# Shaping an antibody interface against ribosomal protein uL29

The target was uL29, a protein of the large ribosomal subunit, from the TACK group of archaea. Its site was mainly helical, with nonpolar L22, F29, V33 and V37 set among basic K25, R26, R30, R32 and R51, and it extended to the loop at Y66 to R70.

Target sequence: MPLVRLSELREMDRKSLEDKLLELKRELFRVRVQKAVSGQLDNPSVEKELRKSIARVLTVMRERGYIKPRRRL

Starting antibody Fv: VH: QVQLQESGPGLVKPSQTLSLSCTVSGGSTSTSNSIFSWIRQYPGKGLEWIGYIASSGNTNYNPSLKSRITISQHTSENQFSLKLNSVTVADTAVYYCARLTLISSSGDFFLIWGQGTMVTVSS VL: QSVLTQPPSASGSPGQSVTISCTGTSSDVEYFDFISWYQHHPGKAPKLIISELFPRPSGVPDRFSGSKSGNTASLTVSGLQAEDEAEYYCSSLNDGLIAVFGGGTKLTVL

Structure prediction before any mutation:
Amino acid sequence: MPLVRLSELREMDRKSLEDKLLELKRELFRVRVQKAVSGQLDNPSVEKELRKSIARVLTVMRERGYIKPRRRL
Amino acid sequence: QVQLQESGPGLVKPSQTLSLSCTVSGGSTSTSNSIFSWIRQYPGKGLEWIGYIASSGNTNYNPSLKSRITISQHTSENQFSLKLNSVTVADTAVYYCARLTLISSSGDFFLIWGQGTMVTVSS
Amino acid sequence: QSVLTQPPSASGSPGQSVTISCTGTSSDVEYFDFISWYQHHPGKAPKLIISELFPRPSGVPDRFSGSKSGNTASLTVSGLQAEDEAEYYCSSLNDGLIAVFGGGTKLTVL
Repeated sequence: MPLVRLSELREMDRKSLEDKLLELKRELFRVRVQKAVSGQLDNPSVEKELRKSIARVLTVMRERGYIKPRRRL
Repeated sequence: QVQLQESGPGLVKPSQTLSLSCTVSGGSTSTSNSIFSWIRQYPGKGLEWIGYIASSGNTNYNPSLKSRITISQHTSENQFSLKLNSVTVADTAVYYCARLTLISSSGDFFLIWGQGTMVTVSS
Repeated sequence: QSVLTQPPSASGSPGQSVTISCTGTSSDVEYFDFISWYQHHPGKAPKLIISELFPRPSGVPDRFSGSKSGNTASLTVSGLQAEDEAEYYCSSLNDGLIAVFGGGTKLTVL
């Protein structure tokens, strides 16, 4: 289950998308620090879901031209 | 009020091992939920991250220095240490320690730096 | 790992605005790297002033602001004052908790 749905993101304005992106990045960082200080995570899928949610926000932002398109090679 | 203080020799001869300690004092001295880092500043240059040790014991080191670095935690003494082997004049720098703590109740982070200690590598 | 490039110097007169850039080299850095800016006066510890990760520290005035677009982060100091004369470093912290620092920018208040 995604932490955030594309349909919800597509209803957000620029500021809301930027705020959501920063929120998700901060949460991912907390998960990373917890992993480093404890040696492992109780639920490893949390990190994966956060990465997916960040990717969804960036997809919507690229579609709207708020950030430059990137190509992965 | 939590404070970090670096200590160690100010002068080290080439080829020797540089050993530094960072002591946590004031306020809560607990080392749990923390990442302890070493950073250095070359004379006339910028800052370089050396590496960290997490309270779990996990380490990560700058790849350019990795073969010469050991960072250790000394929990009973509220200290952590840096050893840098086989030093040269290029290792002359101000050395800083820093602590990043995850505050479980709020999810916030608390970052503090030590004041730094100068280490000169010279014959 | 990203290399962060800063101009070696910047300058402005009191009351003006100055912008210092910090440019990375990796296109993937934007997803997971947190950019922070440190003010460093000689003889003192670096002081965090702006961060994507940490809230604005107590005592850092609102005239310090940060932005990021593509691979470039910017620190803007408006209403420039004499005490703003210092070295300014950007840093990134990635998903492996690896920190990288820019080369620093010496800000001179004319």

All structures and binding outcomes here were predicted by computation, and none was measured. Numbering is sequential along each chain. Binder residues are marked heavy or light, and unmarked residues belong to the target. Each step modified the incumbent, the best design so far, which stayed in place unless bettered.

## 1. Heavy G107D and light D28I

This pair left predicted affinity about the same. In CDR-H3, heavy G107 had hydrogen-bonded to R30 through its backbone, whereas the aspartate packed against R30 without forming a salt bridge. Light I28 only grazed R71. The starting design remained the incumbent.

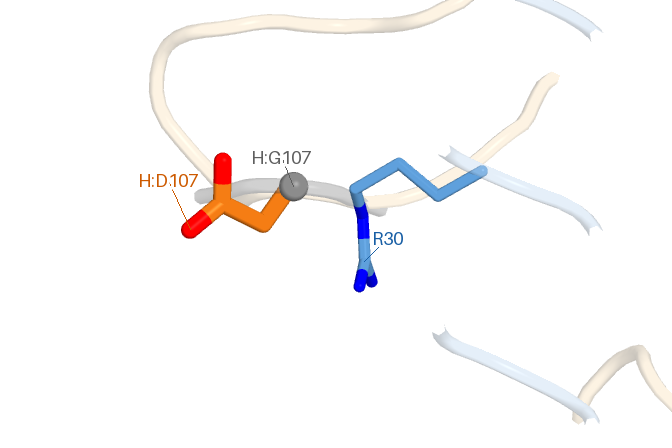
Heavy G107D beside R30, with the old side chain gray, the new one orange and target residues blue. Each close-up shows one of several predicted models, with close polar atoms joined by dashes; the text follows the consensus of the predictions, so the two can differ.

## 2. Light F34L/P55L/G96D

These substitutions were expected to enhance affinity, and all were carried forward. In CDR-L3, light D96 formed a salt bridge with R32, where glycine had made no steady contact, although light D95 lost its own bridge to that arginine. Light L34 kept the phenylalanine's packing on F29 but not on K25 or R26, and light 55 stayed off the target. The new carboxylate plausibly helped, but this step could not separate the contributions.

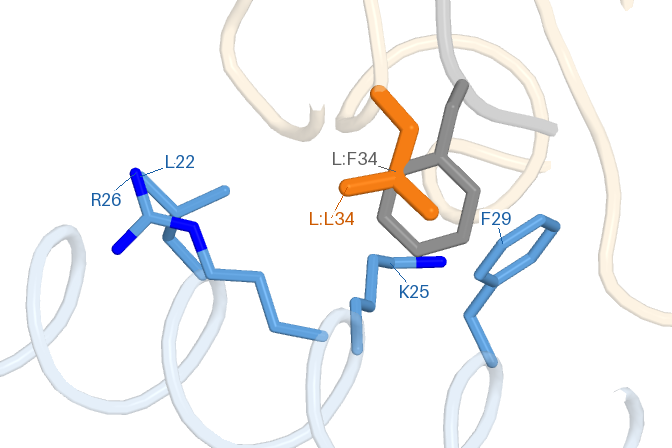
Light F34L with L22, K25, R26 and F29.

## 3. Heavy S55E and light D33R/L97N

Predicted affinity fell, and the pose shifted. Heavy E55 lost the serine's hydrogen bond to the V37 backbone. Light D33R removed a salt bridge with K25, exchanging a complementary charge for a like one. Light N97 gave up the leucine's packing on F29 and V33 and hardly reached R32. Any of these losses could have contributed.

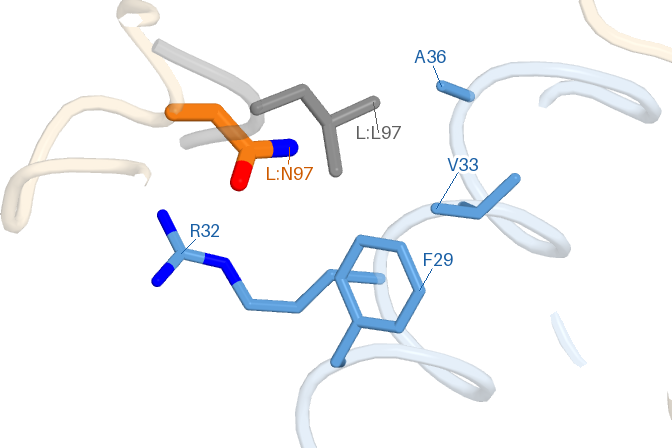
Light L97N with F29, R32, V33 and A36.

## 4. Light L53V/F54S

An expected gain in affinity made this CDR-L2 variant the incumbent. Light 53 switched its packing from F29 to L22. Light S54 hydrogen-bonded to R26, where the phenylalanine had found no steady partner. A small hydroxyl group suits an arginine neighbor, but the gain belonged to the pair, and heavy-chain contacts also rearranged.

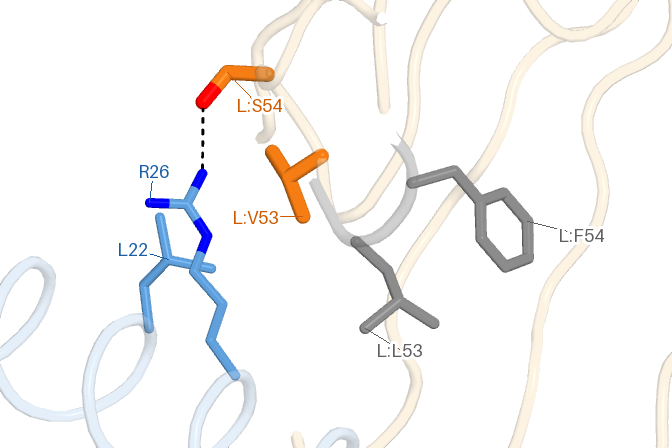
Light L53V/F54S with L22 and R26, the old binder superposed on the new pose.

## 5. Heavy I35T and light S27P/D96T

The combination was expected to reduce affinity. Heavy 35, in CDR-H1, moved from V33 to V37, while heavy A54 and S56 lost their contacts with A36. Light P27 merely brushed R71. Neutral light T96 lost the salt bridge to R32, and light D95 picked it up, apparently without offsetting the losses.

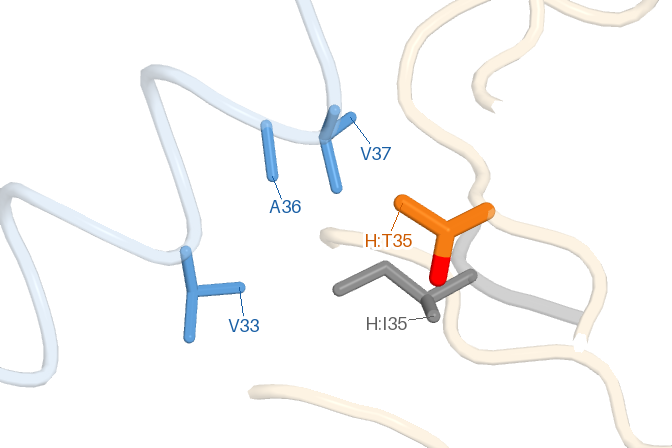
Heavy I35T with V33, A36 and V37.

## 6. Light D96R

Alone, this substitution lowered predicted affinity. The salt bridge with R32 disappeared, the new arginine made no steady contact, and light D95 came away from L28. Together with steps 2 and 5, this suggested that light 96 benefited from a negative charge facing the basic helix.

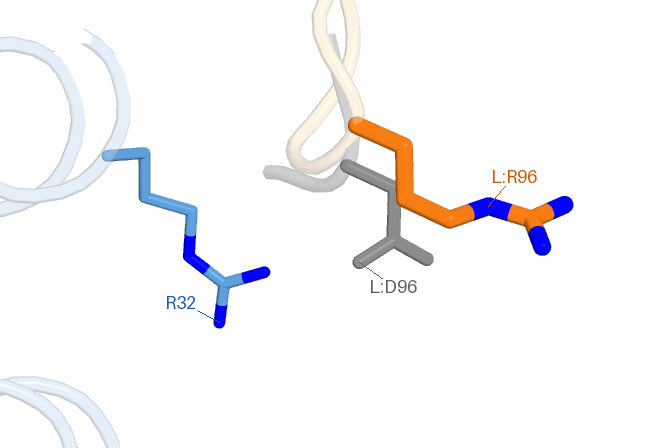
Light D96R beside R32.

## 7. Light Y31W/F32V/L93V

Little change in affinity was expected, and the incumbent stayed. In CDR-L1, light Y31 had packed on I67 and light F32 on L58, but neither replacement held a contact. Light V93 still packed on F29. New contacts, including a salt bridge from light D95 to R32, may have compensated.

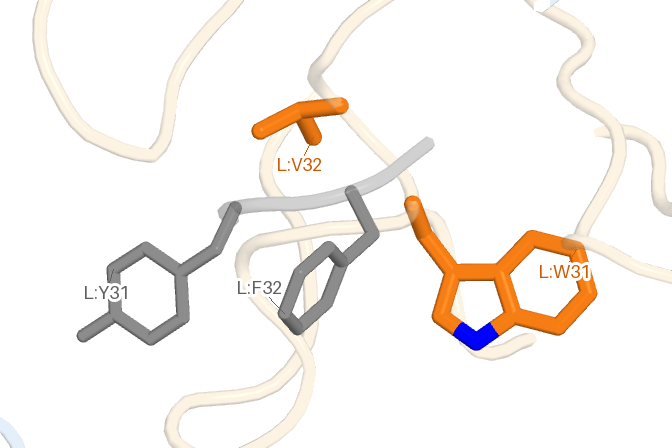
Light Y31W/F32V, with the old binder superposed on the new pose and no target residue near enough to draw.

## 8. Light Y31E/L55D/L97Q

A large reduction in affinity was predicted, along with a different pose. Light E31 lost I67, and light 55 traded packing on R26 for a salt bridge with K25. Light Q97 hydrogen-bonded to R32 and packed on R32 and A36, but abandoned F29 and V33. The new polar bonds seemed a poor exchange for the lost packing.

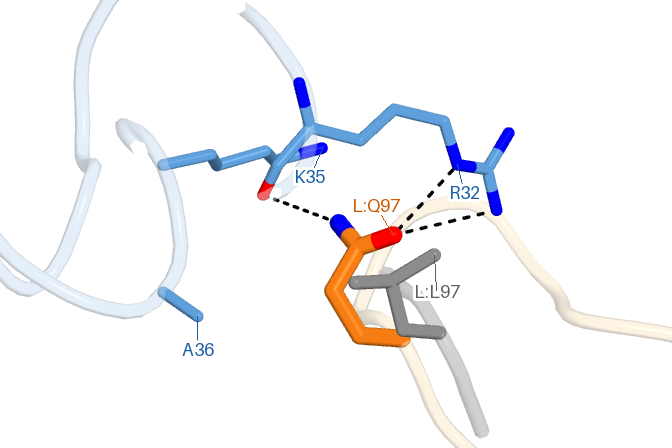
Light L97Q with R32, K35 and A36, the old binder superposed on the new pose.

## 9. Heavy D108T and light S54D/L97K

This set was also expected to reduce affinity. Heavy 108 had no steady contact in either form, and light D54 turned the hydrogen bond with R26 into a salt bridge. Light K97 lost the leucine's packing on F29, R32 and V33. Lysine brought positive charge to a nonpolar patch beside an arginine, making it the likeliest cause, though it was not tested alone.

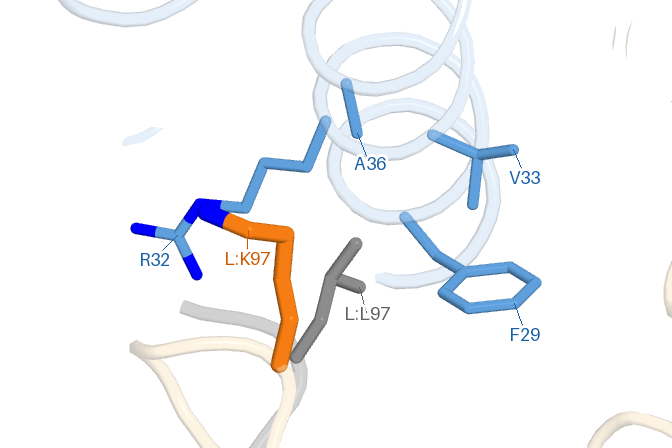
Light L97K with F29, R32, V33 and A36.

## 10. Light F32G

Removing this side chain was expected to enhance affinity, and the variant became the incumbent. The phenylalanine had packed on L58, whereas glycine scarcely touched L21 and K25. Its neighbors gained instead: light E30 packed on I67 and hydrogen-bonded to the K68 backbone, and light Y31 hydrogen-bonded to R62. The extra room or backbone freedom probably let CDR-L1 settle against the target.

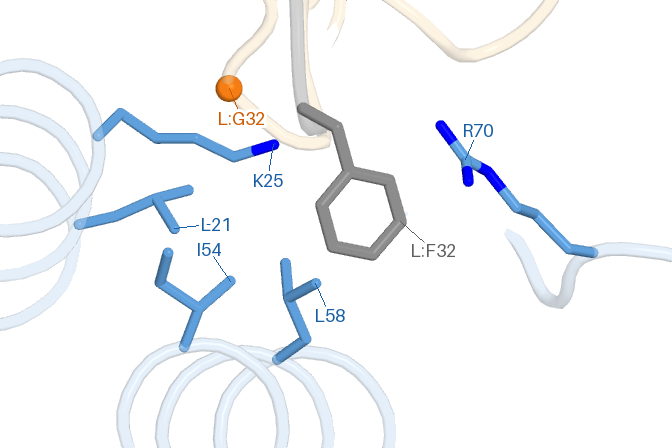
Light F32G with L21, K25, I54, L58 and R70.

## 11. Light Y31T/L93T

Predicted affinity held roughly steady, so neither substitution was kept. Light Y31 had packed on L58, I67, K68 and R70 and hydrogen-bonded to R62 and the backbone of K68 and R70. Threonine retained only L58, while light T93 nearly lost touch with F29. The contacts did not explain why this cost so little.

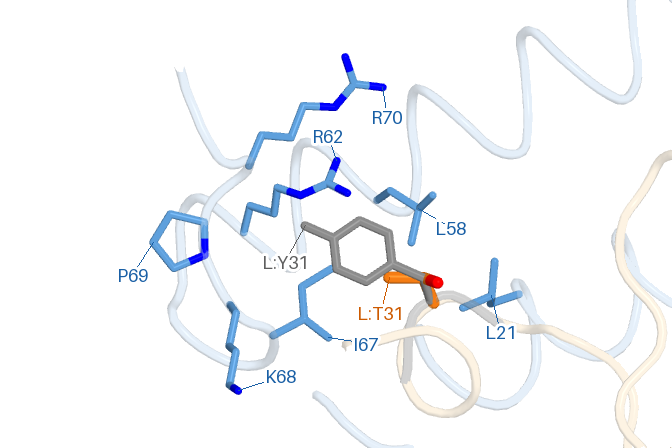
Light Y31T with L58, R62, I67, K68 and R70.

## 12. Heavy S56W and light L55W

The tryptophans were expected to reduce affinity sharply, and no reliable binding arrangement emerged. Heavy S56, in CDR-H2, had hydrogen-bonded to the backbone of A36 and V37, and light L55 had packed on R26. A bulky indole could have disrupted either close approach, but the responsibility could not be assigned.

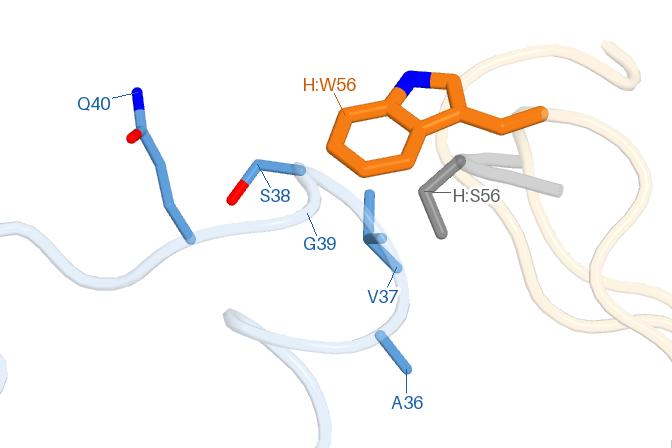
Heavy S56W with A36, V37, S38, G39 and Q40.

## 13. Light G32I

Restoring a side chain here reduced predicted affinity. Isoleucine made no steady contact, and the interactions that light E30 and Y31 had gained in step 10 vanished. Light E30 turned to R62 and R70 instead. This supported the inference that glycine helped by letting its neighbors fit.

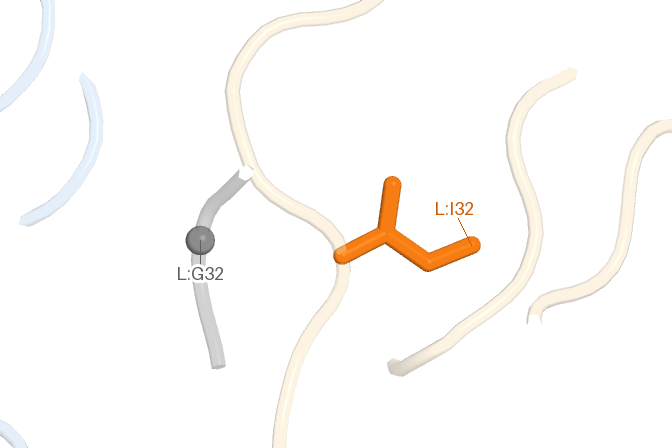
Light G32I, with the old binder superposed on the new pose and no target residue in range.

## 14. Heavy T59P/D108E and light R56G

Weaker binding was predicted for this variant. None of these positions steadily touched the target before or after, yet light Y31 lost its hydrogen bond to R62. An indirect effect on loop shape was possible, but the contacts offered little explanation.

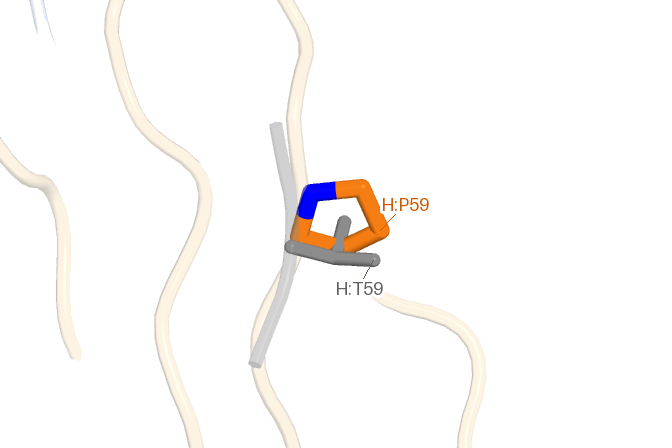
Heavy T59P, with no target residue close enough to show.

## 15. Heavy L111V and light Y31S/G32L

Affinity was again expected to decline. Heavy 111 stayed out of contact. Light S31 and L32 both hydrogen-bonded to K25 through their backbones, and the leucine packed on K25, L28 and F29. However, the tyrosine's network was gone, as was light E30's hold on I67 and K68. Because step 11 had tolerated losing the tyrosine, filling light 32 seemed the likelier cause.

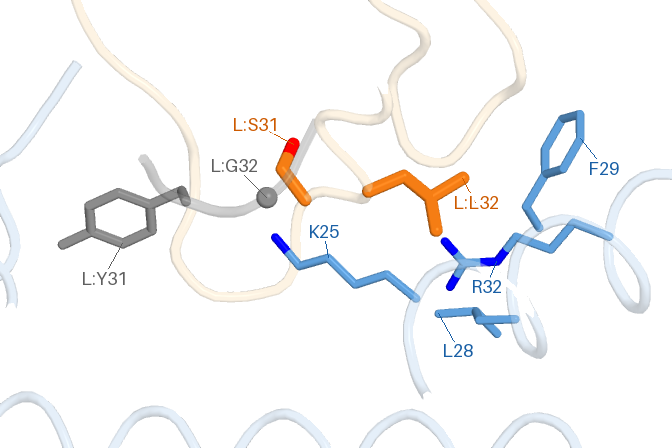
Light Y31S/G32L with K25, L28, F29 and R32, the old binder superposed on the new pose.

## 16. Heavy F109V and light L93T

Expected affinity was essentially unchanged, and the incumbent stood. Heavy V109 packed on F29 as the phenylalanine had, suggesting that an aromatic ring was unnecessary. Light T93 lost F29, while heavy G107 gained a backbone hydrogen bond to R30.

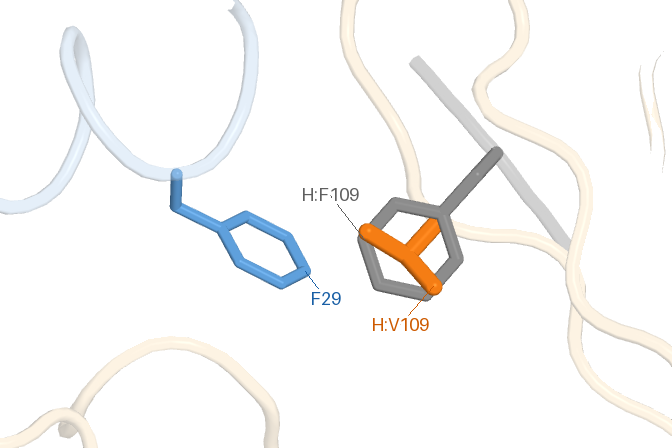
Heavy F109V beside F29.

## What the predictions favored

The best design came from step 10 and carried light F32G/F34L/L53V/F54S/P55L/G96D with an unchanged heavy chain. Its interface was modelled with confidence, and its predicted affinity was far above that of the start.

Final design: VH: QVQLQESGPGLVKPSQTLSLSCTVSGGSTSTSNSIFSWIRQYPGKGLEWIGYIASSGNTNYNPSLKSRITISQHTSENQFSLKLNSVTVADTAVYYCARLTLISSSGDFFLIWGQGTMVTVSS VL: QSVLTQPPSASGSPGQSVTISCTGTSSDVEYGDLISWYQHHPGKAPKLIISEVSLRPSGVPDRFSGSKSGNTASLTVSGLQAEDEAEYYCSSLNDDLIAVFGGGTKLTVL

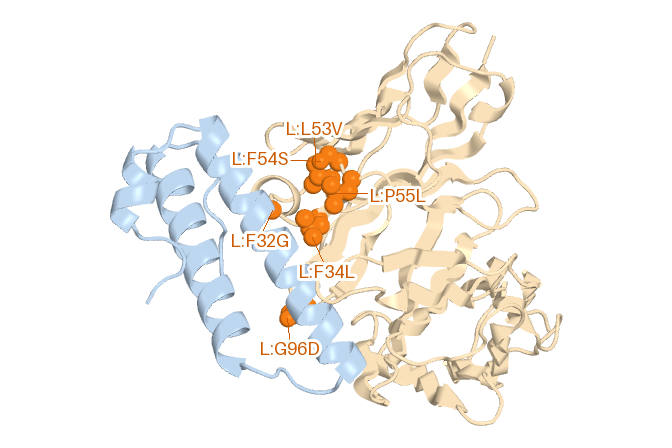
The final complex, with the target pale blue, the binder pale orange and side chains that differ from the start as orange spheres.

The predictions favored nonpolar cover over F29 and V33, supplied by light L34 and L97 and heavy I35, L102 and F109. Around it they favored carboxylates: light D33 at K25, light E52 at R30, light D95 at K25 and R51, and light D96 at R32 and R51. Small polar residues suited the edges, with heavy S55 and S56 against the backbone of A36 and V37, and light S54 at R26 beside light V53 on L22. Glycine was preferred at light 32, apparently letting light E30 and Y31 reach R62 and the loop beyond it. Light 31 and 93 and heavy 109 tolerated some smaller residues.

The clearest things to avoid, each tested alone, were arginine at light 96 and a bulky side chain such as isoleucine at light 32. On weaker evidence from combined substitutions, the predictions also disfavored polar or charged residues at light 97, a positive charge at light 33, and tryptophans at heavy 56 and light 55 together.